Student: The target is a UBC core domain-containing protein from Bacteroidales. What is its binding site like?

Tutor: It consists mostly of loops, with some helical surface, and mixes charged and hydrophobic side chains. All structures and outcomes here come from computation, not from laboratory measurement.

Student: The target sequence is: MWQMKVMESHQFDPKQLTGRNRRLLYEWRQLEKGLDGHRDITLTVNRRNSEGLPTSYLVDYHLRSICGVEHVAELNESGVENKPLFATGFKMMIDLPVNYPCVDAPPSLYFLTTDTTGEPIPHPWHPNIRYFGDFAGRVCINMADTYTDLLWGVERVASYLRYDTYHAMMESPYPEDLKVAAWVMRQGEPKEWIYFEQ

The starting design, an 88-residue minibinder, is: MEEREVKKAIRRYRRKLRKLKTKEDRDKALKEFLEEIKKFFKERGLRPKINYPEFKEEKNEFYAKVRWKDKDGNKHTVDSEDLDDDDD

Structure prediction before any mutation:
């Protein structure tokens, strides 16, 4: 089996990189620095381009968060008290499209809903993260600009998981998942169920 | 008191956002607001819950809702929709 040498981030010279590759190196180094020894977040390089620079990351959040509700079939029905279900540990992918870092090619952040064997795993119940439908796990996050780095996104999603920040509004611009948002507005927030401890 | 300072921050960012001309600048200001509020409460040993923030261009309006429990366990809410446009 032939193995390519896997370079570490410090072995690259940013002066010898341009455009996309210079940005990929910058983001990689910022992630390593910001997450080194982090209590709650583990970063793994998932995919590299031909030059050895990461184009996809796996982020393991070692955090307690809401992963569902007790009576999902009766979600948002009048008179149904729908308490949250909790899990610890969530897996998120960051995929960098081929045109990244162009503003029309933002990073794709999404939680995995199955493990490598195809078995279901917990994924977040949060208004900014799709829960229902074909795009389950998709994170709605504003990263379509020139100044927001991946580390900010990783830490922002941790804030979503803690319910320190969320967007629960039933008007435009709509939250990523309207059914979850409605639950937050009707029960999660007023009953203080989103004020949970780690 | 934390309630007064949160109101001041919301009013300041409302004015700032109304003056900004591009979506990029407004999005940056919204991120700055979140970090400012988080820092303010962290320095006081409190954890806020922040809904939104959002700027609706068609209404020229800033939306933010900040909730927290103080050290005595009392609940507080500051909602931008409850704040008038007067004073600093």
């Amino acid at each position: 089996m032939w193995q390519m040498k896997v370079m570490e981030s410090h072995q690259f010279d940013p002066k010898q990189l341009t455009g996309r590759n210079r940005r990929l190196l910058y983001e990689w180094r910022q992630l390593e620095k910001g997450l080194d020894g982090h209590r709650d977040i583990t970063l793994t390089v998932n995919r590299r381009n031909s030059e050895g620079l990461p184009t996809s990351y796996l982020v393991d959040y070692h955090l307690r968060s809401i992963c569902g509700v007790e009576h999902v079939a009766e979600l948002n029905e009048s008179g149904v008290e729908n308490k949250p279900l909790f899990a610890t540990g969530f897996k998120m992918m960051i995929d960098l499209p081929v045109n990244y870092p162009c503003v029309d090619a933002p990073p794709s952040l999404y939680f995995l809903t199955t493990d490598t064997t195809g078995e279901p795993i917990p994924h977040p119940w949060h208004p900014n993260i799709r829960y229902f439908g074909d795009f389950a796990g998709r994170v709605c996050i504003n990263m379509a600009d020139t100044y927001t780095d991946l580390l900010w996104g990783v830490e922002r999603v941790a804030s979503y998981l803690r319910y320190d920040t969320y967007h629960a509004m039933m008007e435009s611009p709509y939250p990523e998942d309207l059914k979850v948002a409605a639950w937050v507005m009707r029960q999660g927030e007023p009953k203080e169920w989103i004020y949970f401890e780690q | 008191m934390e309630e007064r300072e949160v109101k001041k921050a919301i009013r300041r960012y409302r004015r700032k956002l109304r003056k900004l001309k591009t979506k990029e600048d407004r999005d940056k200001a919204l991120k700055e607001f979140l970090e400012e509020i988080k820092k303010f409460f962290k320095e006081r040993g409190l954890r806020p819950k922040i809904n939104y923030p959002e700027f609706k261009e068609e209404k020229n309006e800033f939306y933010a809702k900040v909730r927290w429990k103080d050290k005595d366990g009392n609940k507080h809410t500051v909602d931008s929709e409850d704040l008038d446009d007067d004073d600093d």

What does Arg47Gly do to this binder?

Tutor: Arg47, in a binder loop, forms a salt bridge with target Asp164. The mutant is predicted to bind worse. Glycine makes no lasting contact, and the lost charge pair is the likely cost. The starting design remains the current lead, the basis for each mutant until one improves on it.

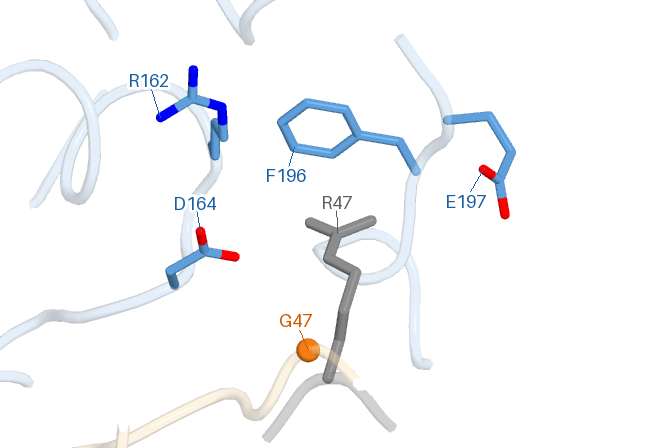
Arg47Gly is shown with the old side chain gray, the new one orange, and target residues, including Arg162 and Asp164, blue. In every panel, a dashed line is a polar contact in that particular model; the discussion ignores those that don't recur across predictions.

Student: What about Glu54Asp, in the binder's second strand?

Tutor: Glu54 rests against target Pro173. Predicted affinity falls. The shorter aspartate keeps both the charge and that contact, so the contacts offer no clear explanation.

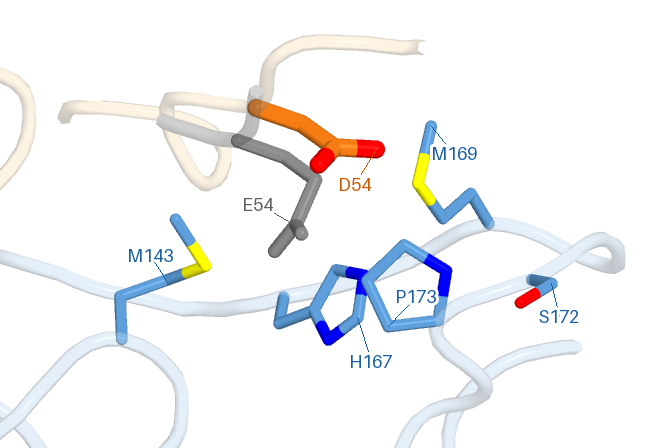
Glu54Asp is shown near target His167, Met169 and Pro173.

Student: And Glu54Asp together with Glu35Val and Ile50Pro?

Tutor: Glu54 touches target Pro173, and Glu35, in the second helix, grazes target Trp152. Ile50, in the first strand, lies against target Thr165 and makes backbone hydrogen bonds with Asp164 and Tyr166. This mutant is predicted to bind far worse, with no reliable placement on the target. Proline lacks an amide hydrogen and could break the backbone pairing, though its effect isn't isolated.

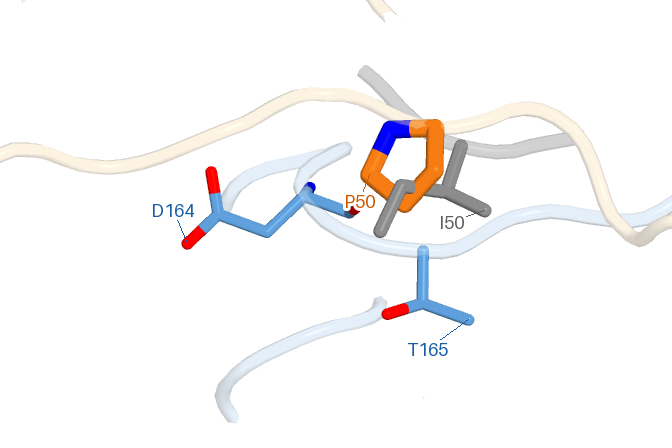
Ile50Pro is shown beside target Asp164 and Thr165.

Student: How does Lys69Thr fare, in the third strand?

Tutor: Lys69 pairs with target Glu192. The substitution is predicted to weaken binding. The resulting complex is uncertain, but a short, neutral threonine presumably cannot replace that salt bridge.

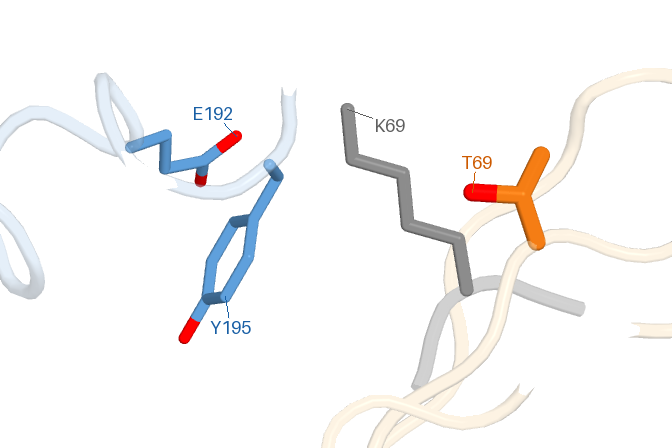
Lys69Thr is shown with target Glu192 and Tyr195.

Student: What if Lys31His, Arg47Lys and Asn51Asp are combined?

Tutor: Lys31, in the second helix, hydrogen-bonds to target Asn142 and Thr148, pairs with Asp145 and touches Trp152. Arg47 pairs with target Asp164, while Asn51, in the first strand, meets target Tyr166 and Ala168. Predicted affinity falls sharply, and no dependable arrangement emerges. Reducing positive charge near acidic target residues may hurt, but no single substitution can be blamed.

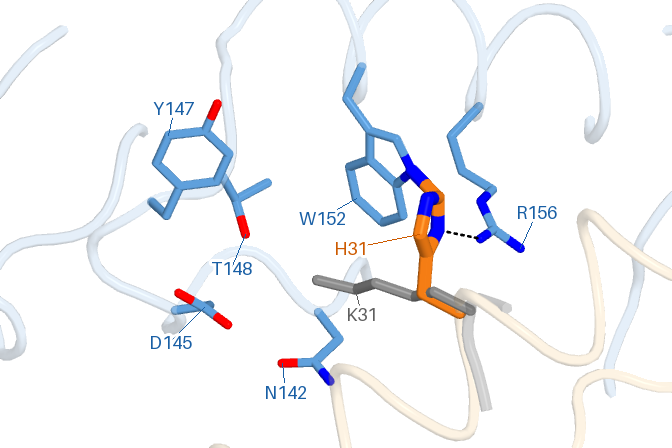
Lys31His is shown among target Asn142, Asp145, Thr148 and Trp152.

Student: What about Glu24Pro, Lys31Arg and Glu35Gln, all in the second helix?

Tutor: Lys31 holds that polar network, while Glu24 and Glu35 only brush target Tyr147 and Trp152, respectively. The mutant is predicted to bind worse. None of the new residues keeps a stable contact, and binder Asp27 loses its hydrogen bond to target Asn142, suggesting that the helix sits differently.

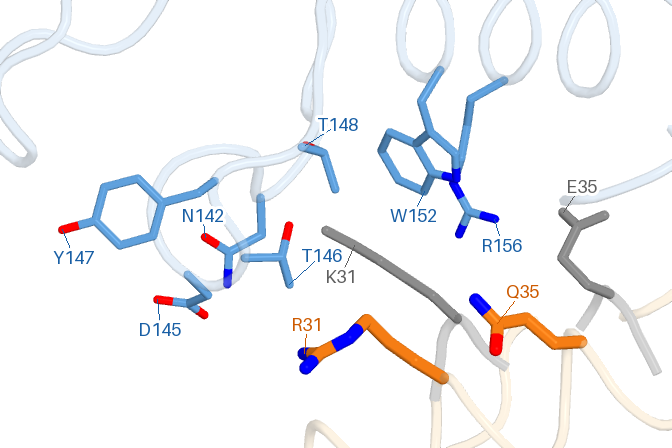
Lys31Arg and Glu35Gln are shown near target Asp145, Thr148 and Trp152.

Student: And Lys28Trp with Glu35Val, in the same helix?

Tutor: Lys28 leans on target Tyr147, and Glu35 skims Trp152. The pair is predicted to weaken binding greatly, leaving the binder's position unresolved. Tryptophan's bulk or valine's poor fit in helices could contribute.

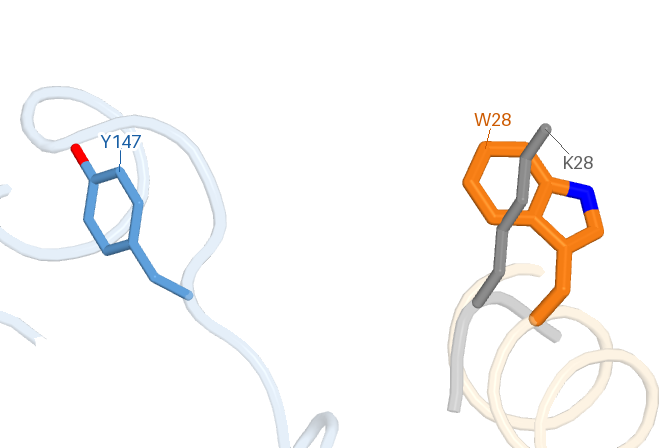
Lys28Trp is shown beside target Tyr147.

Student: What happens with Lys31Arg and Arg47Lys?

Tutor: Lys31 engages the patch around target Asp145, and Arg47 pairs with target Asp164. Predicted affinity falls although both charges are preserved. Side-chain reach and shape may matter, but there is no trustworthy complex to inspect.

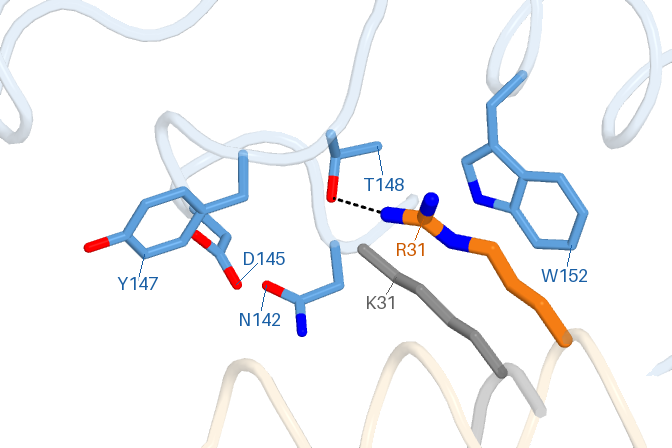
Lys31Arg is shown with target Asn142, Asp145, Thr148 and Trp152.

Student: How about Glu35Asp, Glu54Gln and Lys56Met?

Tutor: Glu35 grazes target Trp152, and Glu54 touches target Pro173. Lys56, in the second strand, pairs with target Glu171, touches Met169 and hydrogen-bonds to the Ser172 backbone. This mutant is predicted to bind better and becomes the current lead.

Gln54 reaches target His167 as well as Pro173, Met56 makes only glancing contacts, and Asp35 has no lasting partner. Binder Leu34 gains target Thr165 and binder Tyr52 bonds to target Arg156, while Lys31 loses its links to target Asn142 and Asp145. A neutral residue 54 may suit this loop, but the substitutions share the credit.

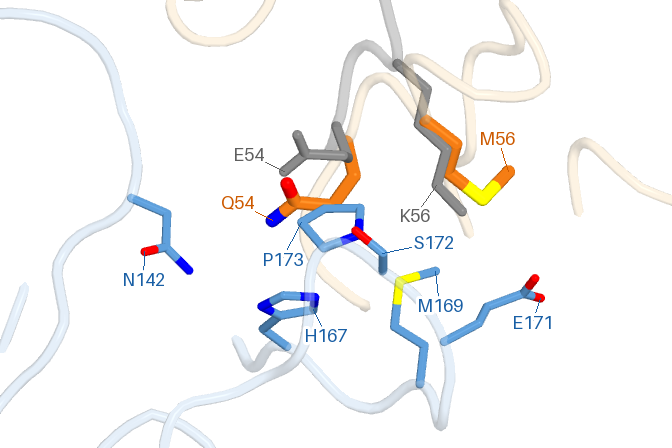
Lys56Met and Glu54Gln are shown near target His167, Met169, Glu171 and Pro173.

Student: What does Lys23Met do, in the second helix?

Tutor: Lys23 has no regular partner on the target in the current lead. The mutant is predicted to bind far worse. Methionine finds no partner either, and binder Lys31 regains its salt bridge with target Asp145, so the contacts don't explain the drop.

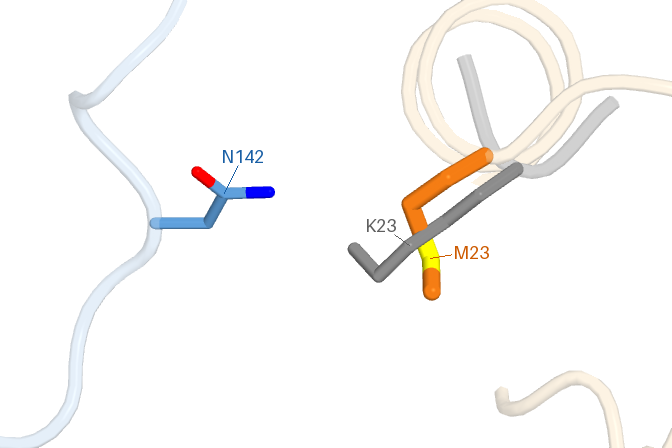
Lys23Met is shown with target Asn142.

Student: And Lys31Arg with Asn51Lys?

Tutor: Lys31 now touches only target Trp152, while Asn51 meets target Tyr166 and the Ala168 backbone. Predicted affinity rises, and both substitutions enter the current lead.

Arg31 lies against target Met143 and Trp152, hydrogen-bonding to Thr148 and the Met143 backbone. Lys51 keeps target Tyr166 and takes over the salt bridge to Glu189 from binder Lys65. Binder Leu30 and Leu34 also meet target Met143. The added packing and new charge pair probably help, but Arg31 also appears in mutants that fare worse, so its value may depend on context.

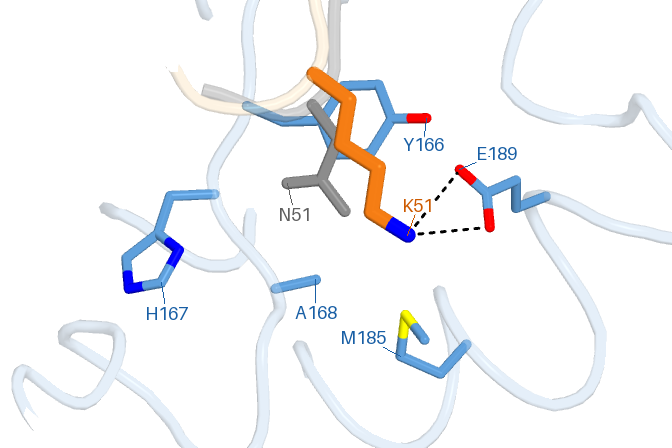
Asn51Lys is shown near target Tyr166, Ala168 and Glu189.

Student: What follows from Lys51Asn with Gln54Ile?

Tutor: Lys51 engages target Tyr166 and Glu189, and Gln54 touches target His167 and Pro173, bonding to the latter's backbone. The pair is predicted to weaken binding severely, with no convincing docked structure. Losing the salt bridge is a plausible cause, though isoleucine may contribute.

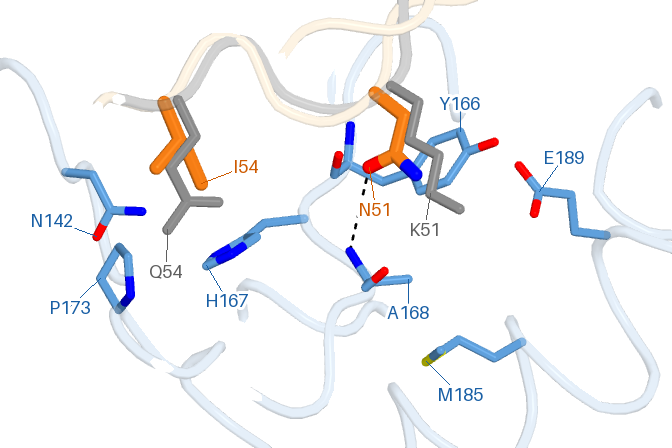
Lys51Asn and Gln54Ile are shown with target Tyr166, His167, Pro173 and Glu189.

Student: What about Leu34Lys, in the second helix?

Tutor: Leu34 nestles against target Met143 and Trp152. Predicted affinity falls steeply. The binder cannot be placed reliably, probably because a charged group is costly to bury against those hydrophobic side chains.

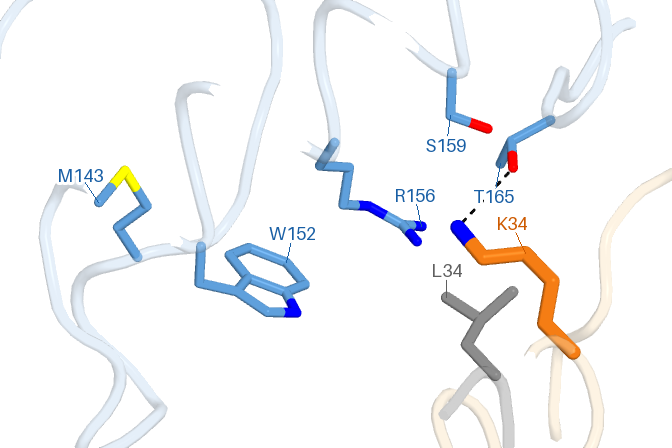
Leu34Lys is shown among target Met143, Trp152 and Arg156.

Student: And Lys38Phe, one turn along?

Tutor: Lys38 starts out bonded to target Ser159 and near the positive Arg156, but holds no stable contact in the current lead. The substitution is predicted to strengthen binding and is carried forward. Phe38 fits against target Arg156, Asp164 and Thr165, and binder Asp35 gains a salt bridge with Arg156. The ring likely adds packing while removing an unhelpful positive charge.

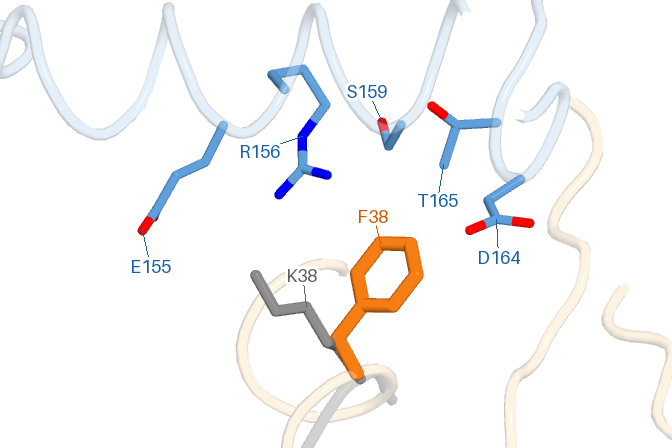
Lys38Phe is shown near target Arg156, Asp164 and Thr165.

Student: How do Leu30Val, Lys49Arg and Lys51Met fare?

Tutor: Leu30, in the second helix, touches target Met143. Lys49, in the first strand, pairs with target Asp164 and bonds to the Arg162 backbone, while Lys51 engages target Tyr166 and Glu189. The mutant is predicted to bind worse. Val30 loses Met143, Arg49 keeps Asp164 and adds target Tyr195, and Met51 keeps only Tyr166. The lost packing and salt bridge may outweigh the gains.

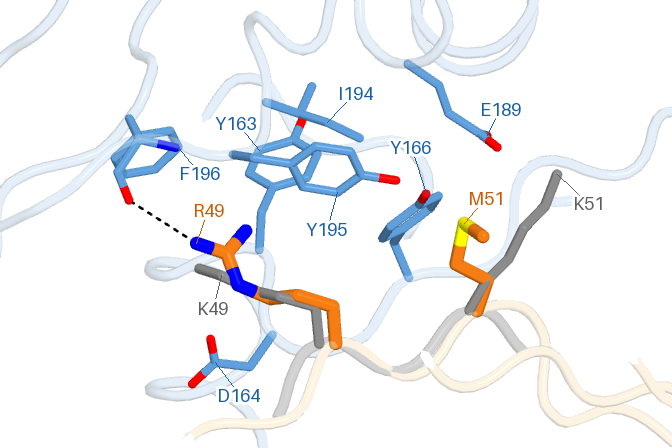
Lys49Arg and Lys51Met are shown with target Asp164, Tyr166, Glu189 and Tyr195.

Student: What about Asp35Gly with Tyr52Arg?

Tutor: Asp35 hydrogen-bonds to target Trp152 and pairs with Arg156. Tyr52, in a binder loop, bonds backbone to backbone with target Tyr166. There is a large fall in predicted affinity. Arg52 keeps that bond and adds a salt bridge to target Glu171, but Gly35 loses both partners. That loss, perhaps with a loosened helix, is a likely reason, although Arg52 could also be at fault.

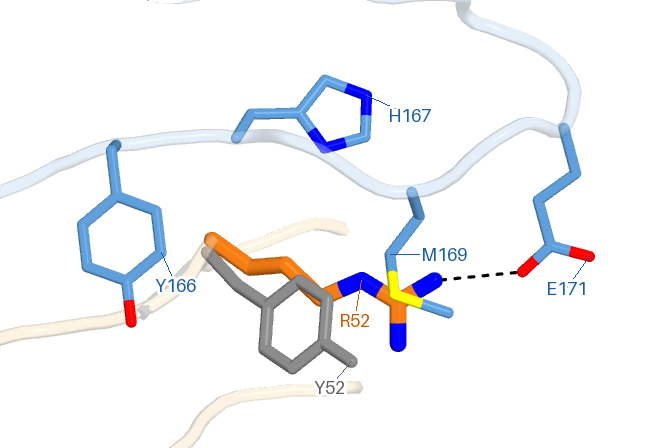
Tyr52Arg is shown near target Tyr166, Met169 and Glu171.

Student: And Ile50Leu with Lys51Glu?

Tutor: Ile50 pairs with the target backbone and touches Thr165, while Lys51 meets target Tyr166 and Glu189. This mutant is predicted to bind far worse. Leu50 keeps the backbone bonds but loses Thr165. Glu51 gives up Glu189 for hydrogen bonds to target His167, Ala168 and Met169, and binder Asp35 and Phe38 both lose target Arg156. Charge reversal and altered branching may together shift the interface.

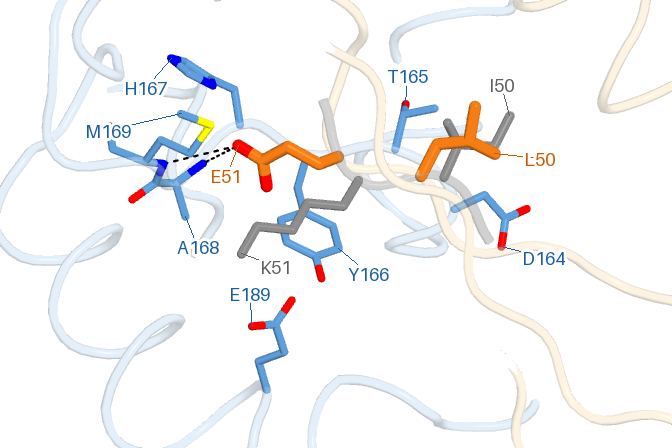
Lys51Glu and Ile50Leu are shown with target Thr165, Tyr166, His167 and Glu189.

Student: What do Leu30Ser, Tyr52Gly and Gln54Val do?

Tutor: Leu30 touches target Met143, Tyr52 bonds to the backbone of target Tyr166, and Gln54 meets target His167 and Pro173. Predicted affinity is essentially unchanged, so the current lead stays. Ser30 loses Met143, but Gly52 keeps the backbone bond and Val54 keeps both neighbours. This suggests that the three replaced side chains are not essential, at least in this combination.

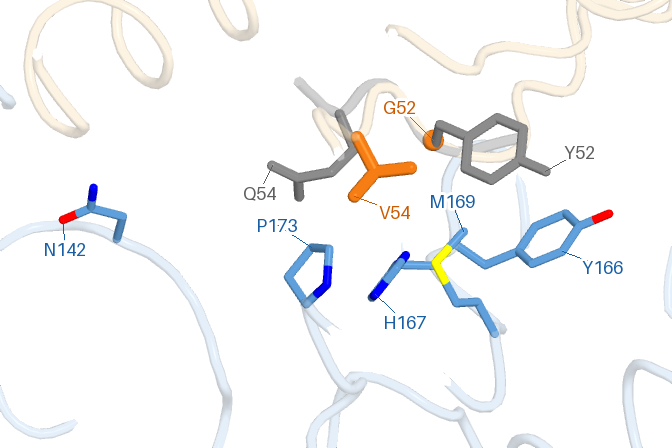
Gln54Val and Tyr52Gly are shown near target Tyr166, His167 and Pro173.

Student: Which design is best overall?

Tutor: It carries Lys31Arg, Glu35Asp, Lys38Phe, Asn51Lys, Glu54Gln and Lys56Met. It is predicted to bind far better than the start, and its interface is modelled with confidence.

Its sequence is: MEEREVKKAIRRYRRKLRKLKTKEDRDKALREFLDEIFKFFKERGLRPKIKYPQFMEEKNEFYAKVRWKDKDGNKHTVDSEDLDDDDD

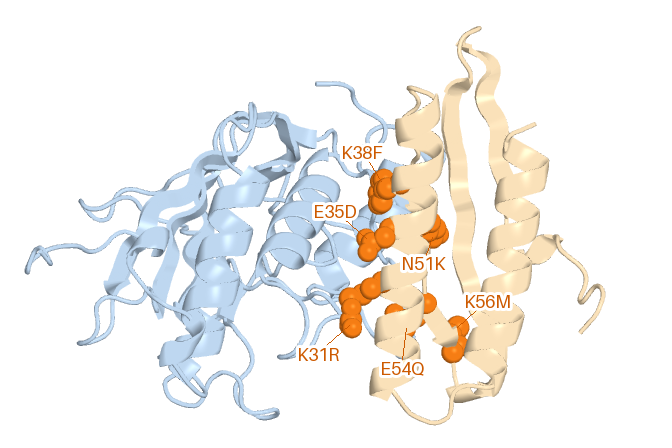
The final complex is shown with the target pale blue, the binder pale orange, and side chains that differ from the start as orange spheres.

Student: So what does this target want from a binder?

Tutor: The predictions favor backbone pairing from binder positions 50 and 52 to target Asp164 and Tyr166, with Ile50 against target Thr165. Around it, they favor positive side chains facing the target's acids: Arg47 and Lys49 at Asp164, Lys51 at Glu189, and a lysine near Glu192.

On the binder's second helix, they favor hydrophobic Leu34 against target Met143 and Trp152, and aromatic Phe38 against target Arg156 and Thr165. Both have support from single substitutions. Binder Arg31, Asp35 and a neutral residue 54 add contacts, but their support comes from combinations. Side chains at 30 and 52 seem more dispensable.

The predictions argue against lysine at 34, glycine at 47, aspartate at 54, threonine at 69 and, for unclear reasons, methionine at 23. Mutants with several substitutions also suggest avoiding proline in the pairing strand, glycine or valine at 35, and an acidic side chain at 51.